# Editing an antibody Fv against an AlpA family phage regulatory protein

The target is an AlpA family phage regulatory protein from Pseudomonadota, and the sequence used here may be just one domain of it. The site is largely helical, bringing the N-terminal region together with a short hydrophobic stretch and an arginine-rich helix near the C-terminus.

Target sequence: MTEHELRAQLLERYGPVLGGGELRKVLGFSTAGAFRQATLRGTVPVPTFTVPNRRGRFALTQEVARWLYERRRTAIVPA

Starting antibody Fv: VH: QVQLQQSGAELVRPGTSVKVSCKASGYTSPLDEIEWIKQRPGQGLEWIGVILMHLDLINYNEKFRVKATLTADKSSSTAYMQLSSLTSDDSAVYFCARSDYYYWGQGTLVTVSA VL: DIVMTQAAPSVPVTPGESVSISCRSSKSLLNSYGDIDFFWFLQRPGQSPQVLIYRATKRFSGVPDRFSGSGSGTAFTLRISRVEAEDVGVYYCMQTLESPFTFGSGTRLEIK

Computed backbone of the complex, before any changes:
């Protein structure tokens, strides 16, 4: 799957902004606690932000798509 | 070790359906992709599509969008391809592969015989 | 769709000599990361395809250095020096720049 197609499919499924449990799961954090720890330590692998009067952290879906694609692209194992 | 183990050969009648499986082990890609490729006897290779098992996202070659249905069972790390309304043109070896195309299944021979 | 053309359906070779296999794409395969989304495969009789070259020029691990890939736009070459009997099979090129991903029709390497 190309980066353009991955971005288009994620936008269709999640809209332009990912948050909460969906963001956590797409980023591969197995628990909410692990995600909270990464947030506190600044180690979440995409830019995140808060929205006034809304709980939790959010990310732009396009940034998540780019990060997923970059990890796959660099994961070619030369073994 | 990454391994892709496909289901055994199928001998089927025209107009029926068949489901080929591809069980994956040892792969750690964030997208957990399975690619599907067709090879007819004496002919080249055709890309059918890809399923991203982590996100349950699918992209088809439009040529195969009606013929093939890609699904997955994430709990067993198994991808499936169902071929519908079988004709003799569907007689081929079907491969699954990872997105790096380094890891391939052994192929599943599908023979459509009247 | 990007058309991948391998004009030669077969190439005869004497063992120990060198051979080149060509592939052309209908469009540049350079992506936005500066990589070339192009592969060479070998398929030996009764086997799954085996990747030889990725990103047009890079050998996969375990591929002998007598295989080399070149090219950077729409024209690509696989060079095999000191051909051995085990190199017999069909060589396919493939692009992964755009869906649908497409293969060349293959070039069979034959021993004279």
């Amino acid at each position: 799957m190309t980066e353009h197609e991955l971005r288009a499919q994620l936008l269709e499924r999640y809209g332009p902004v990912l948050g909460g449990g969906e963001l956590r799961k797409v980023l591969g954090f197995s628990t909410a606690g692990a995600f909270r720890q990464a947030t506190l330590r600044g180690t979440v692998p995409v830019p995140t932000f808060t929205v006034p009067n809304r709980r939790g952290r959010f990310a732009l879906t396009q940034e998540v798509a780019r990060w997923l694609y970059e990890r796959r692209r660099t994961a070619i194992v030369p073994a | 070790q990454v391994q892709l183990q496909q289901s055994g050969a199928e001998l089927v009648r025209p107009g029926t359906s068949v489901k080929v499986s591809c069980k994956a082990s040892g792969y750690t890609s964030p997208l957990d992709e399975i690619e599907w490729i067709k090879q007819r006897p004496g002919q080249g290779l055709e890309w059918i599509g890809v399923i991203l098992m982590h996100l349950d996202l699918i992209n088809y070659n439009e040529k195969f969008r009606v013929k093939a249905t890609l699904t997955a069972d994430k709990s067993s790390s198994t991808a499936y391809m169902q071929l519908s309304s079988l004709t003799s043109d569907d007689s081929a070896v079907y491969f699954c592969a990872r997105s790096d195309y380094y890891y391939w299944g052994q192929g599943t021979l599908v023979t459509v015989s009247a | 769709d990007i058309v991948m053309t391998q004009a030669a359906p077969s190439v005869p070779v004497t063992p120990g000599e060198s051979v080149s296999i060509s592939c052309r794409s209908s469009k540049s395969l350079l992506n936005s990361y500066g990589d070339i989304d192009f592969f060479w495969f070998l398929q030996r009789p009764g086997q799954s395809p085996q990747v030889l070259i990725y990103r047009a020029t890079k050998r996969f691990s375990g591929v002998p250095d007598r295989f080399s890939g070149s090219g950077s736009g729409t024209a690509f070459t696989l060079r095999i020096s000191r051909v051995e009997a085990e190199d017999v099979g069909v060589y396919y090129c493939m692009q992964t720049l755009e869906s649908p991903f497409t293969f060349g029709s293959g070039t069979r390497l034959e021993i004279k």

All structures and binding effects described here come from computation, and none has been measured. Numbering runs sequentially along each chain, without an antibody numbering scheme.

At the start, heavy-chain CDR-H2 lies against target Met1, Gln9, Leu10, Arg13 and Val26, while CDR-H1 meets Leu68, Arg71 and Arg72. Light-chain CDR-L1 reaches target Glu3, Tyr69, Glu70 and Arg73, and CDR-L3 meets Thr2 and Glu5. Each variant is built on the current lead, initially this design, and compared with it.

## 1. Heavy-chain p.Leu55Trp with light-chain p.Ser61Arg and p.Glu98Asn

This variant is far less likely to bind, by the model, and is set aside. Heavy-chain Leu55 in CDR-H2 rests against target Val26 and hydrogen-bonds to Arg13 through its backbone, whereas the light-chain positions contribute little contact. No reliable bound arrangement emerges for the variant. Crowding by the bulky indole is a plausible cause, though the edits are not separated.

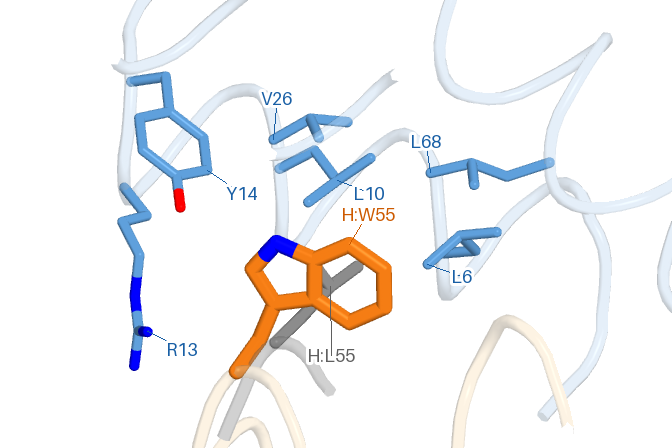
Heavy-chain p.Leu55Trp, with the old side chain gray and the new one orange, among target residues in blue, including Leu10, Arg13, Tyr14 and Val26. Throughout, dashed lines are the polar contacts of just the one model drawn; the discussion ignores those that don't recur across predictions.

## 2. Light-chain p.Ser99Thr

Predicted binding is essentially unchanged, so the current lead stays. Light-chain Ser99 in CDR-L3 hydrogen-bonds to target Glu5. Threonine keeps the hydroxyl and the bond, and adds some packing against Glu5 without evident benefit.

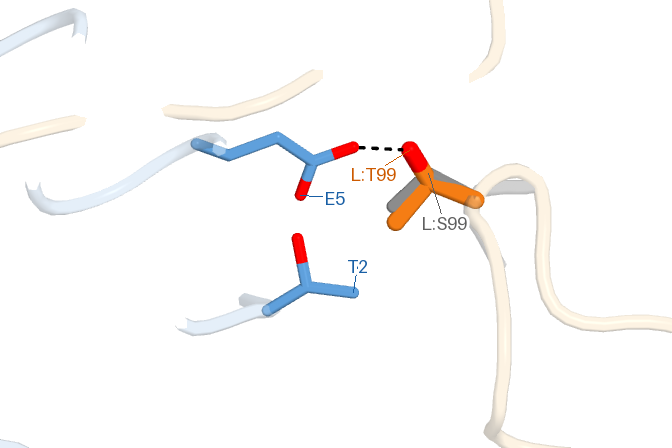
Light-chain p.Ser99Thr beside target Thr2 and Glu5.

## 3. Heavy-chain p.Leu31Val with light-chain p.Phe60Leu and p.Ser99Thr

The model finds this variant about as likely to bind as the current lead, and it is not adopted. In CDR-H1, heavy-chain Val31 keeps target Leu68 but exchanges Arg72 for Arg71. Light-chain Leu60 grazes target Ile76, where phenylalanine also brushes Val77, and light-chain Thr99 misses the Glu5 hydrogen bond this time. Elsewhere, heavy-chain Ser29 gains a hydrogen bond to target Arg71 as its neighbour Pro30 loses contact there. Gains and losses appear to cancel.

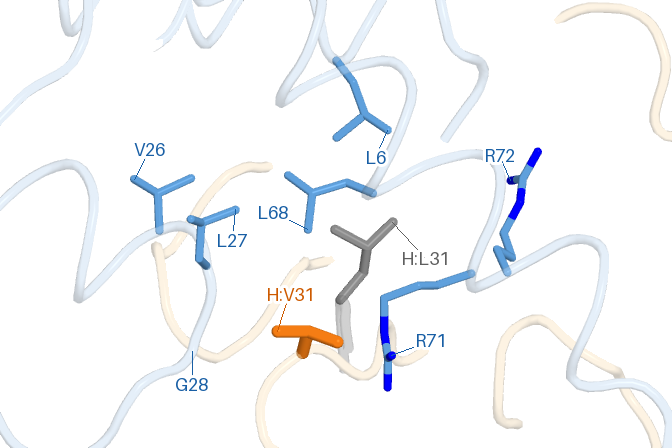
Heavy-chain p.Leu31Val near target Leu68, Arg71 and Arg72.

## 4. Light-chain p.Tyr54Phe

Expected binding stays about level, and the current lead is retained. The framework tyrosine has no consistent target contact, while phenylalanine, lacking the hydroxyl, settles against target Val77. The pairing is chemically sensible but apparently too modest to matter alone.

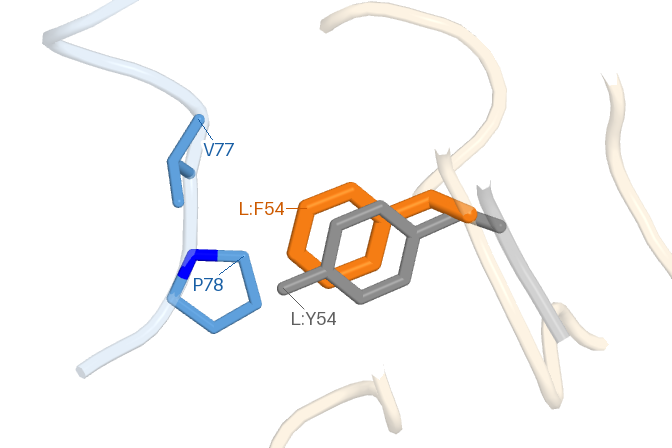
Light-chain p.Tyr54Phe beside target Val77 and Pro78.

## 5. Heavy-chain p.Leu52Asn and p.Leu57Gly with light-chain p.Phe60Asn

A much weaker binder is expected, and the edits are dropped. In the current lead, heavy-chain Leu52 covers target Met1, and heavy-chain Leu57 lies across Gln9, Leu10 and Arg13. Light-chain Phe60 only skims the target. The variant cannot be placed with confidence, but polar asparagine and a glycine with no side chain probably strip CDR-H2 of useful hydrophobic surface.

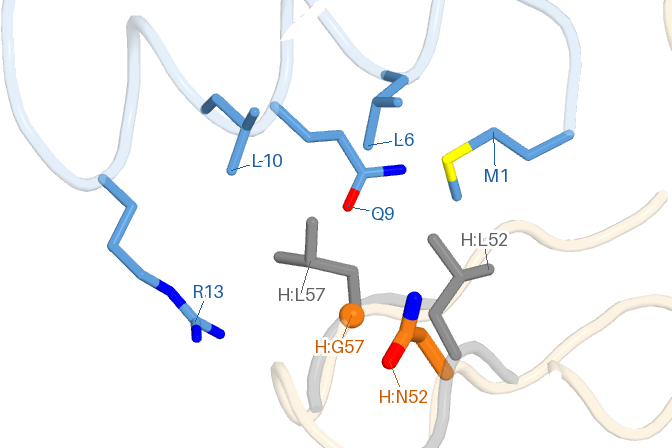
Heavy-chain p.Leu57Gly and p.Leu52Asn, laid onto the earlier design's pose, with target Met1, Gln9, Leu10 and Arg13.

## 6. Heavy-chain p.Asp56Glu and p.Leu57Tyr with light-chain p.Tyr33His

By the model, binding becomes far less likely, so the current lead stands. Heavy-chain Asp56 bonds to target Arg13 through its backbone, which glutamate could in principle preserve. Tyrosine may fit poorly where heavy-chain Leu57 meets the target's first helix. Histidine may fall short of light-chain Tyr33, which hydrogen-bonds to target Glu3 and Glu70 and leans on Tyr69 and Arg73. Without a trustworthy structure of the complex, these remain conjectures.

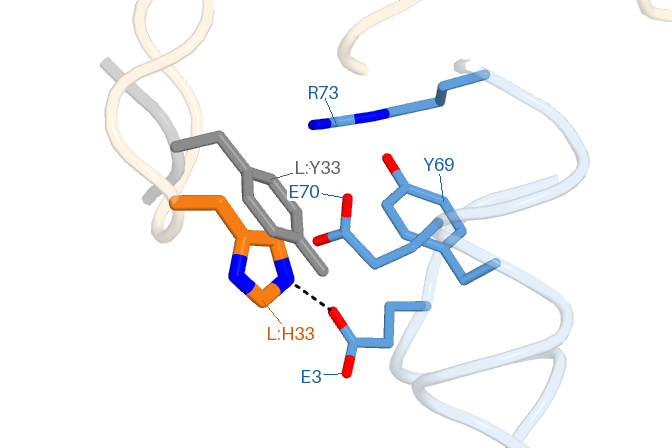
Light-chain p.Tyr33His with target Glu3, Tyr69, Glu70 and Arg73.

## 7. Heavy-chain p.Leu55Tyr with light-chain p.Asp35Ala

This variant is expected to be a far weaker binder and is discarded. An aromatic ring replaces the leucine beside target Val26, while alanine removes the CDR-L1 carboxylate that forms a salt bridge with target Arg73. Either crowding or the lost charge pair could be responsible, and the binding mode is too uncertain to tell.

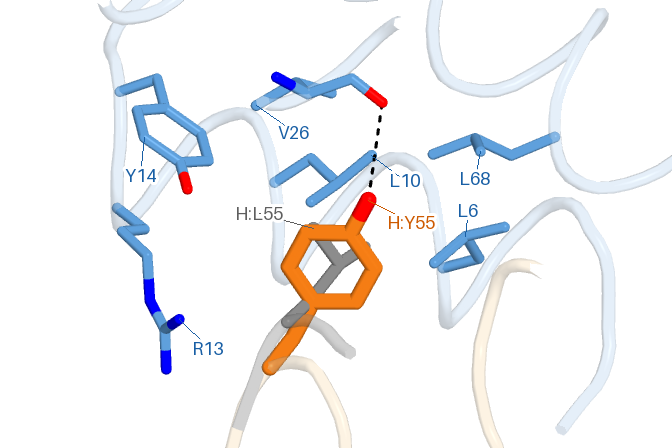
Heavy-chain p.Leu55Tyr among target Leu10, Arg13, Tyr14 and Val26.

## 8. Light-chain p.Tyr33Trp and p.Asp35Ile

The pair makes binding less likely, by the model, and is not kept. Light-chain Trp33 still packs broadly, now reaching target Arg66, and holds the hydrogen bond to Glu3 but loses that to Glu70. Light-chain Ile35 gives up the salt bridge and only grazes target Arg73, whose backbone also loses its bond to light-chain Arg55. Hydrophobic bulk seems a poor substitute for polar partners on this charged patch.

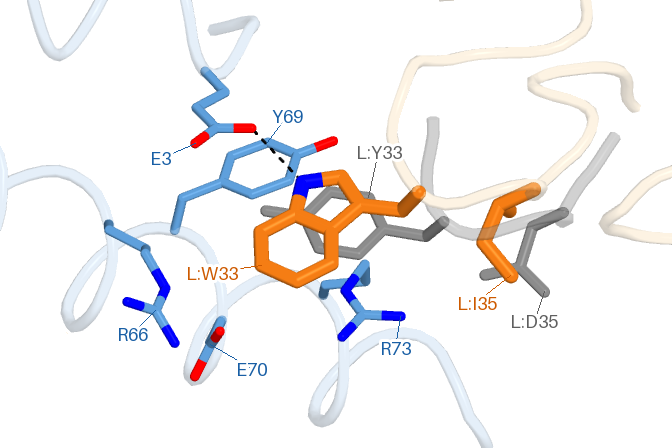
Light-chain p.Tyr33Trp and p.Asp35Ile with target Glu3, Arg66, Glu70 and Arg73.

## 9. Heavy-chain p.Leu55Lys and p.Asn59Arg

Predicted binding weakens sharply, leaving the current lead in place. Lysine puts a positive charge where leucine meets target Val26, close to Arg13. Arginine could in principle pair with target Glu5, but it is much longer than the asparagine that hydrogen-bonds there. No dependable pose is found, so misplaced charge and excess length are only possible explanations.

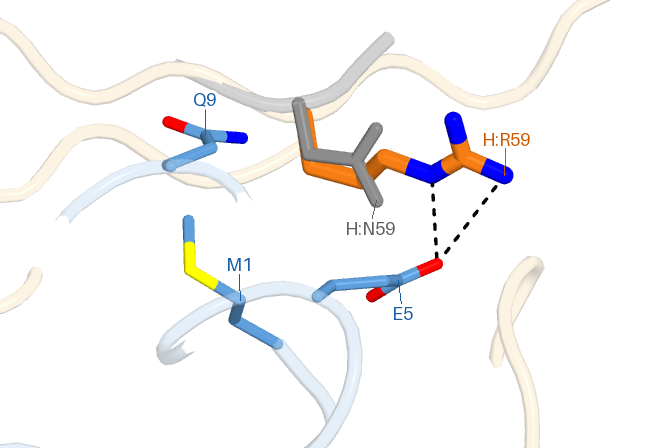
Heavy-chain p.Asn59Arg near target Met1, Glu5 and Gln9.

## 10. Heavy-chain p.Ile58Tyr with light-chain p.Tyr33Met and p.Ser61Leu

The result is expected to be a weaker binder and is passed over. Heavy-chain Tyr58 preserves the backbone hydrogen bond to target Gln9. Light-chain Met33 loses tyrosine's hydrogen bonds and retains only packing against target Glu70. Light-chain Leu61 newly reaches target Pro78, and light-chain Asp37 gains a salt bridge to Arg73, but these gains probably fail to offset the missing tyrosine.

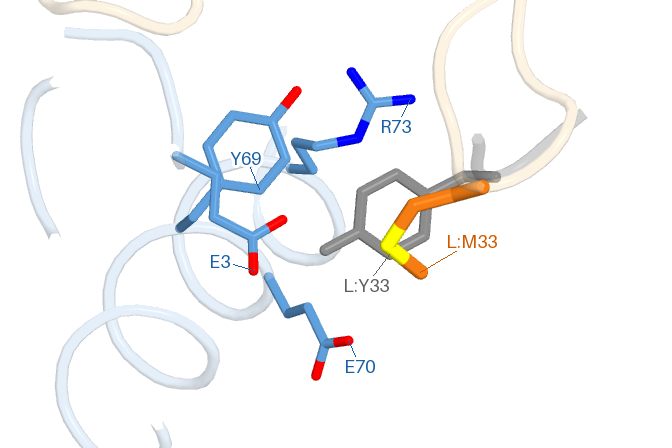
Light-chain p.Tyr33Met with target Glu3, Tyr69, Glu70 and Arg73.

## 11. Heavy-chain p.Ser99Pro with light-chain p.Ser99Tyr

The model makes this variant much less likely to bind, and neither edit is retained. Heavy-chain Ser99 in CDR-H3 only brushes target Arg72, but proline could distort the loop. In the light chain, tyrosine may be too large to reproduce serine's hydrogen bond to target Glu5. The complex is too poorly defined to distinguish these ideas.

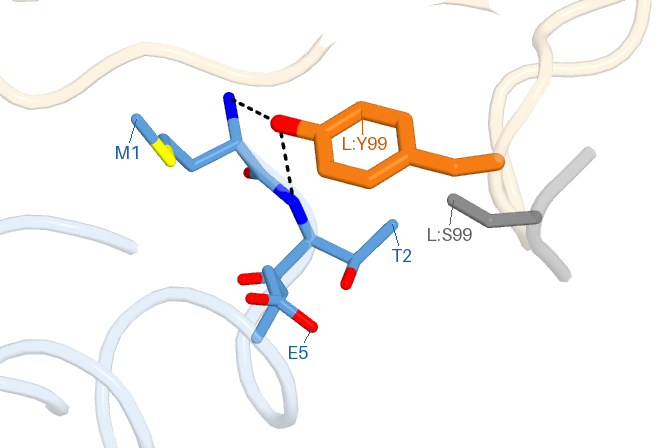
Light-chain p.Ser99Tyr beside target Met1, Thr2 and Glu5.

## 12. Heavy-chain p.Leu55Ile

This variant is expected to be a stronger binder and becomes the current lead. Isoleucine keeps the backbone bond to target Arg13 and extends the packing from Val26 to Lys25. Neighbouring heavy-chain His54 now rests on target Val26 and hydrogen-bonds to its backbone, although some contacts disappear, including heavy-chain Leu52 with target Met1. The edit stands alone, so it earns the credit. Moving the branch toward the backbone, with size and hydrophobicity preserved, seems to seat CDR-H2 better.

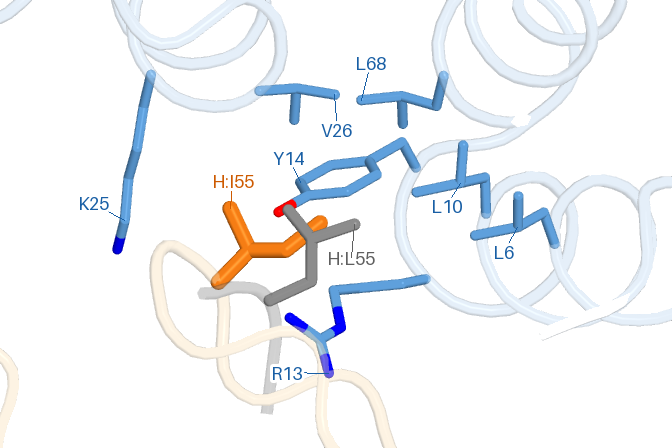
Heavy-chain p.Leu55Ile among target Arg13, Tyr14, Lys25 and Val26.

## 13. Heavy-chain p.Asp100Glu and p.Tyr102Gln with light-chain p.Tyr54Phe

Binding is more likely, by the model, and all three edits pass into the current lead. Heavy-chain Asp100 in CDR-H3 only skims target Ala75 and Ile76, whereas glutamate, a methylene longer, forms a salt bridge with Arg72 and lies against Ile76. Heavy-chain Gln102 hydrogen-bonds to the target's Ala75 backbone and meets Ile76, where tyrosine has no lasting contact.

Light-chain Phe54 turns a glancing contact with target Ile76 into packing along Ile76, Val77 and Pro78. That edit is neutral alone in variant 4, so the gain may come from CDR-H3 or from the edits enclosing the target's tail together.

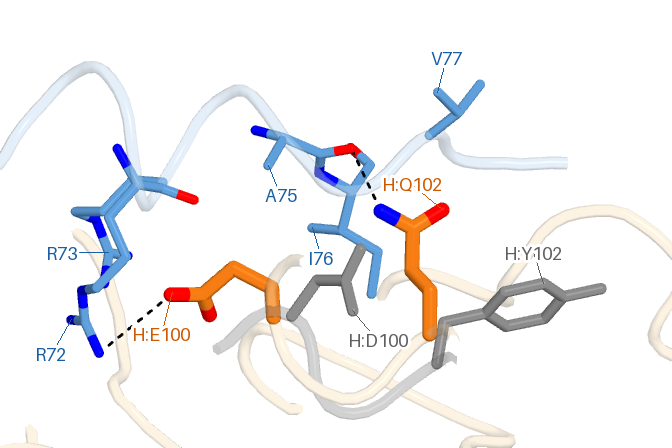
Heavy-chain p.Asp100Glu and p.Tyr102Gln with target Arg72, Arg73, Ala75 and Ile76.

## 14. Heavy-chain p.Ile55Met with light-chain p.Phe39Ile

A far weaker binder is predicted, so the current lead is unchanged. Heavy-chain Met55 keeps the backbone bond to target Arg13 but leaves Lys25 and Val26 for Leu68, and CDR-H1 contacts rearrange. Light-chain Ile39 loses phenylalanine's faint contact with target Ile76. Flexible methionine may seat CDR-H2 poorly, though the smaller light-chain residue could also disturb the Fv's own packing.

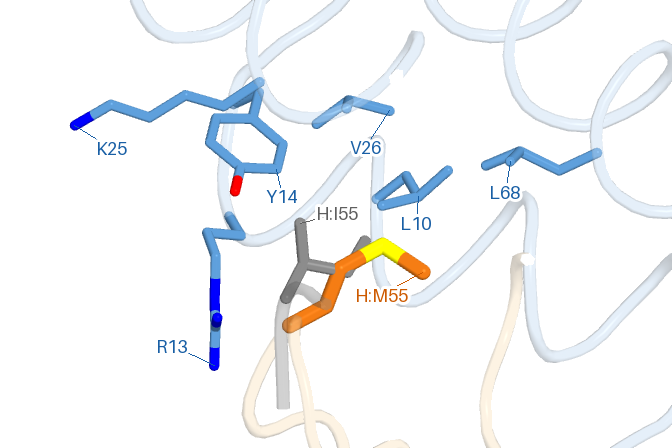
Heavy-chain p.Ile55Met among target Arg13, Lys25, Val26 and Leu68.

## 15. Heavy-chain p.Leu31Val with light-chain p.Phe60Leu

The pair is expected to give a stronger binder and is carried forward. Heavy-chain Val31 retains leucine's contacts with target Trp67 and Arg71 and adds Leu68. Light-chain Leu60 sits against target Ile76, as phenylalanine does. Some contacts vanish, including the hydrogen bond from heavy-chain Ser29 to target Arg71, so the contacts explain the gain only partly. Both edits appear in the neutral variant 3, suggesting that their value depends on the surrounding sequence.

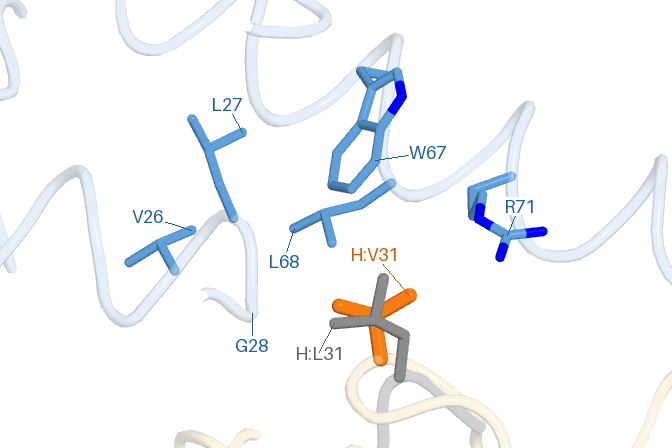
Heavy-chain p.Leu31Val beside target Trp67, Leu68 and Arg71.

## The resulting design

Variant 15 is the best overall and is expected to be a much stronger binder than the start. It carries heavy-chain p.Leu31Val, p.Leu55Ile, p.Asp100Glu and p.Tyr102Gln, with light-chain p.Tyr54Phe and p.Phe60Leu.

Final sequence: VH: QVQLQQSGAELVRPGTSVKVSCKASGYTSPVDEIEWIKQRPGQGLEWIGVILMHIDLINYNEKFRVKATLTADKSSSTAYMQLSSLTSDDSAVYFCARSEYQYWGQGTLVTVSA VL: DIVMTQAAPSVPVTPGESVSISCRSSKSLLNSYGDIDFFWFLQRPGQSPQVLIFRATKRLSGVPDRFSGSGSGTAFTLRISRVEAEDVGVYYCMQTLESPFTFGSGTRLEIK

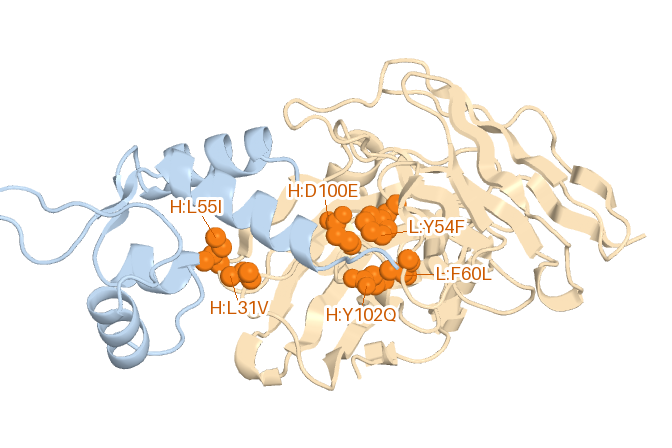
The whole final complex, with the target pale blue, the binder pale orange and side chains that differ from the start as orange spheres.

## What this target wants from a binder

The predictions favor branched aliphatic side chains on the heavy-chain side: Ile55 against target Lys25 and Val26, Leu57 against Met1, Gln9 and Leu10, and Val31 against Trp67, Leu68 and Arg71. CDR-H2 backbone hydrogen bonds to target Gln9 and Arg13 accompany this packing.

At charged patches they favor complementary partners. Heavy-chain Glu33 and Glu100 pair with target Arg72, and light-chain Asp35 and Asp37 with Arg73. Light-chain Tyr33 and a small hydroxyl residue at light-chain position 99 serve target Glu3 and Glu5. The target's tail is met by nonpolar light-chain Phe54 and Leu60, with heavy-chain Gln102 bonding to its backbone.

The predictions disfavor variants with aromatic, charged or unbranched residues at heavy-chain position 55, glycine or tyrosine at heavy-chain 57, replacements for light-chain Tyr33 or Asp35, or a large ring at light-chain 99. All of these warnings come from combined edits, so they mark risks without establishing individual causes.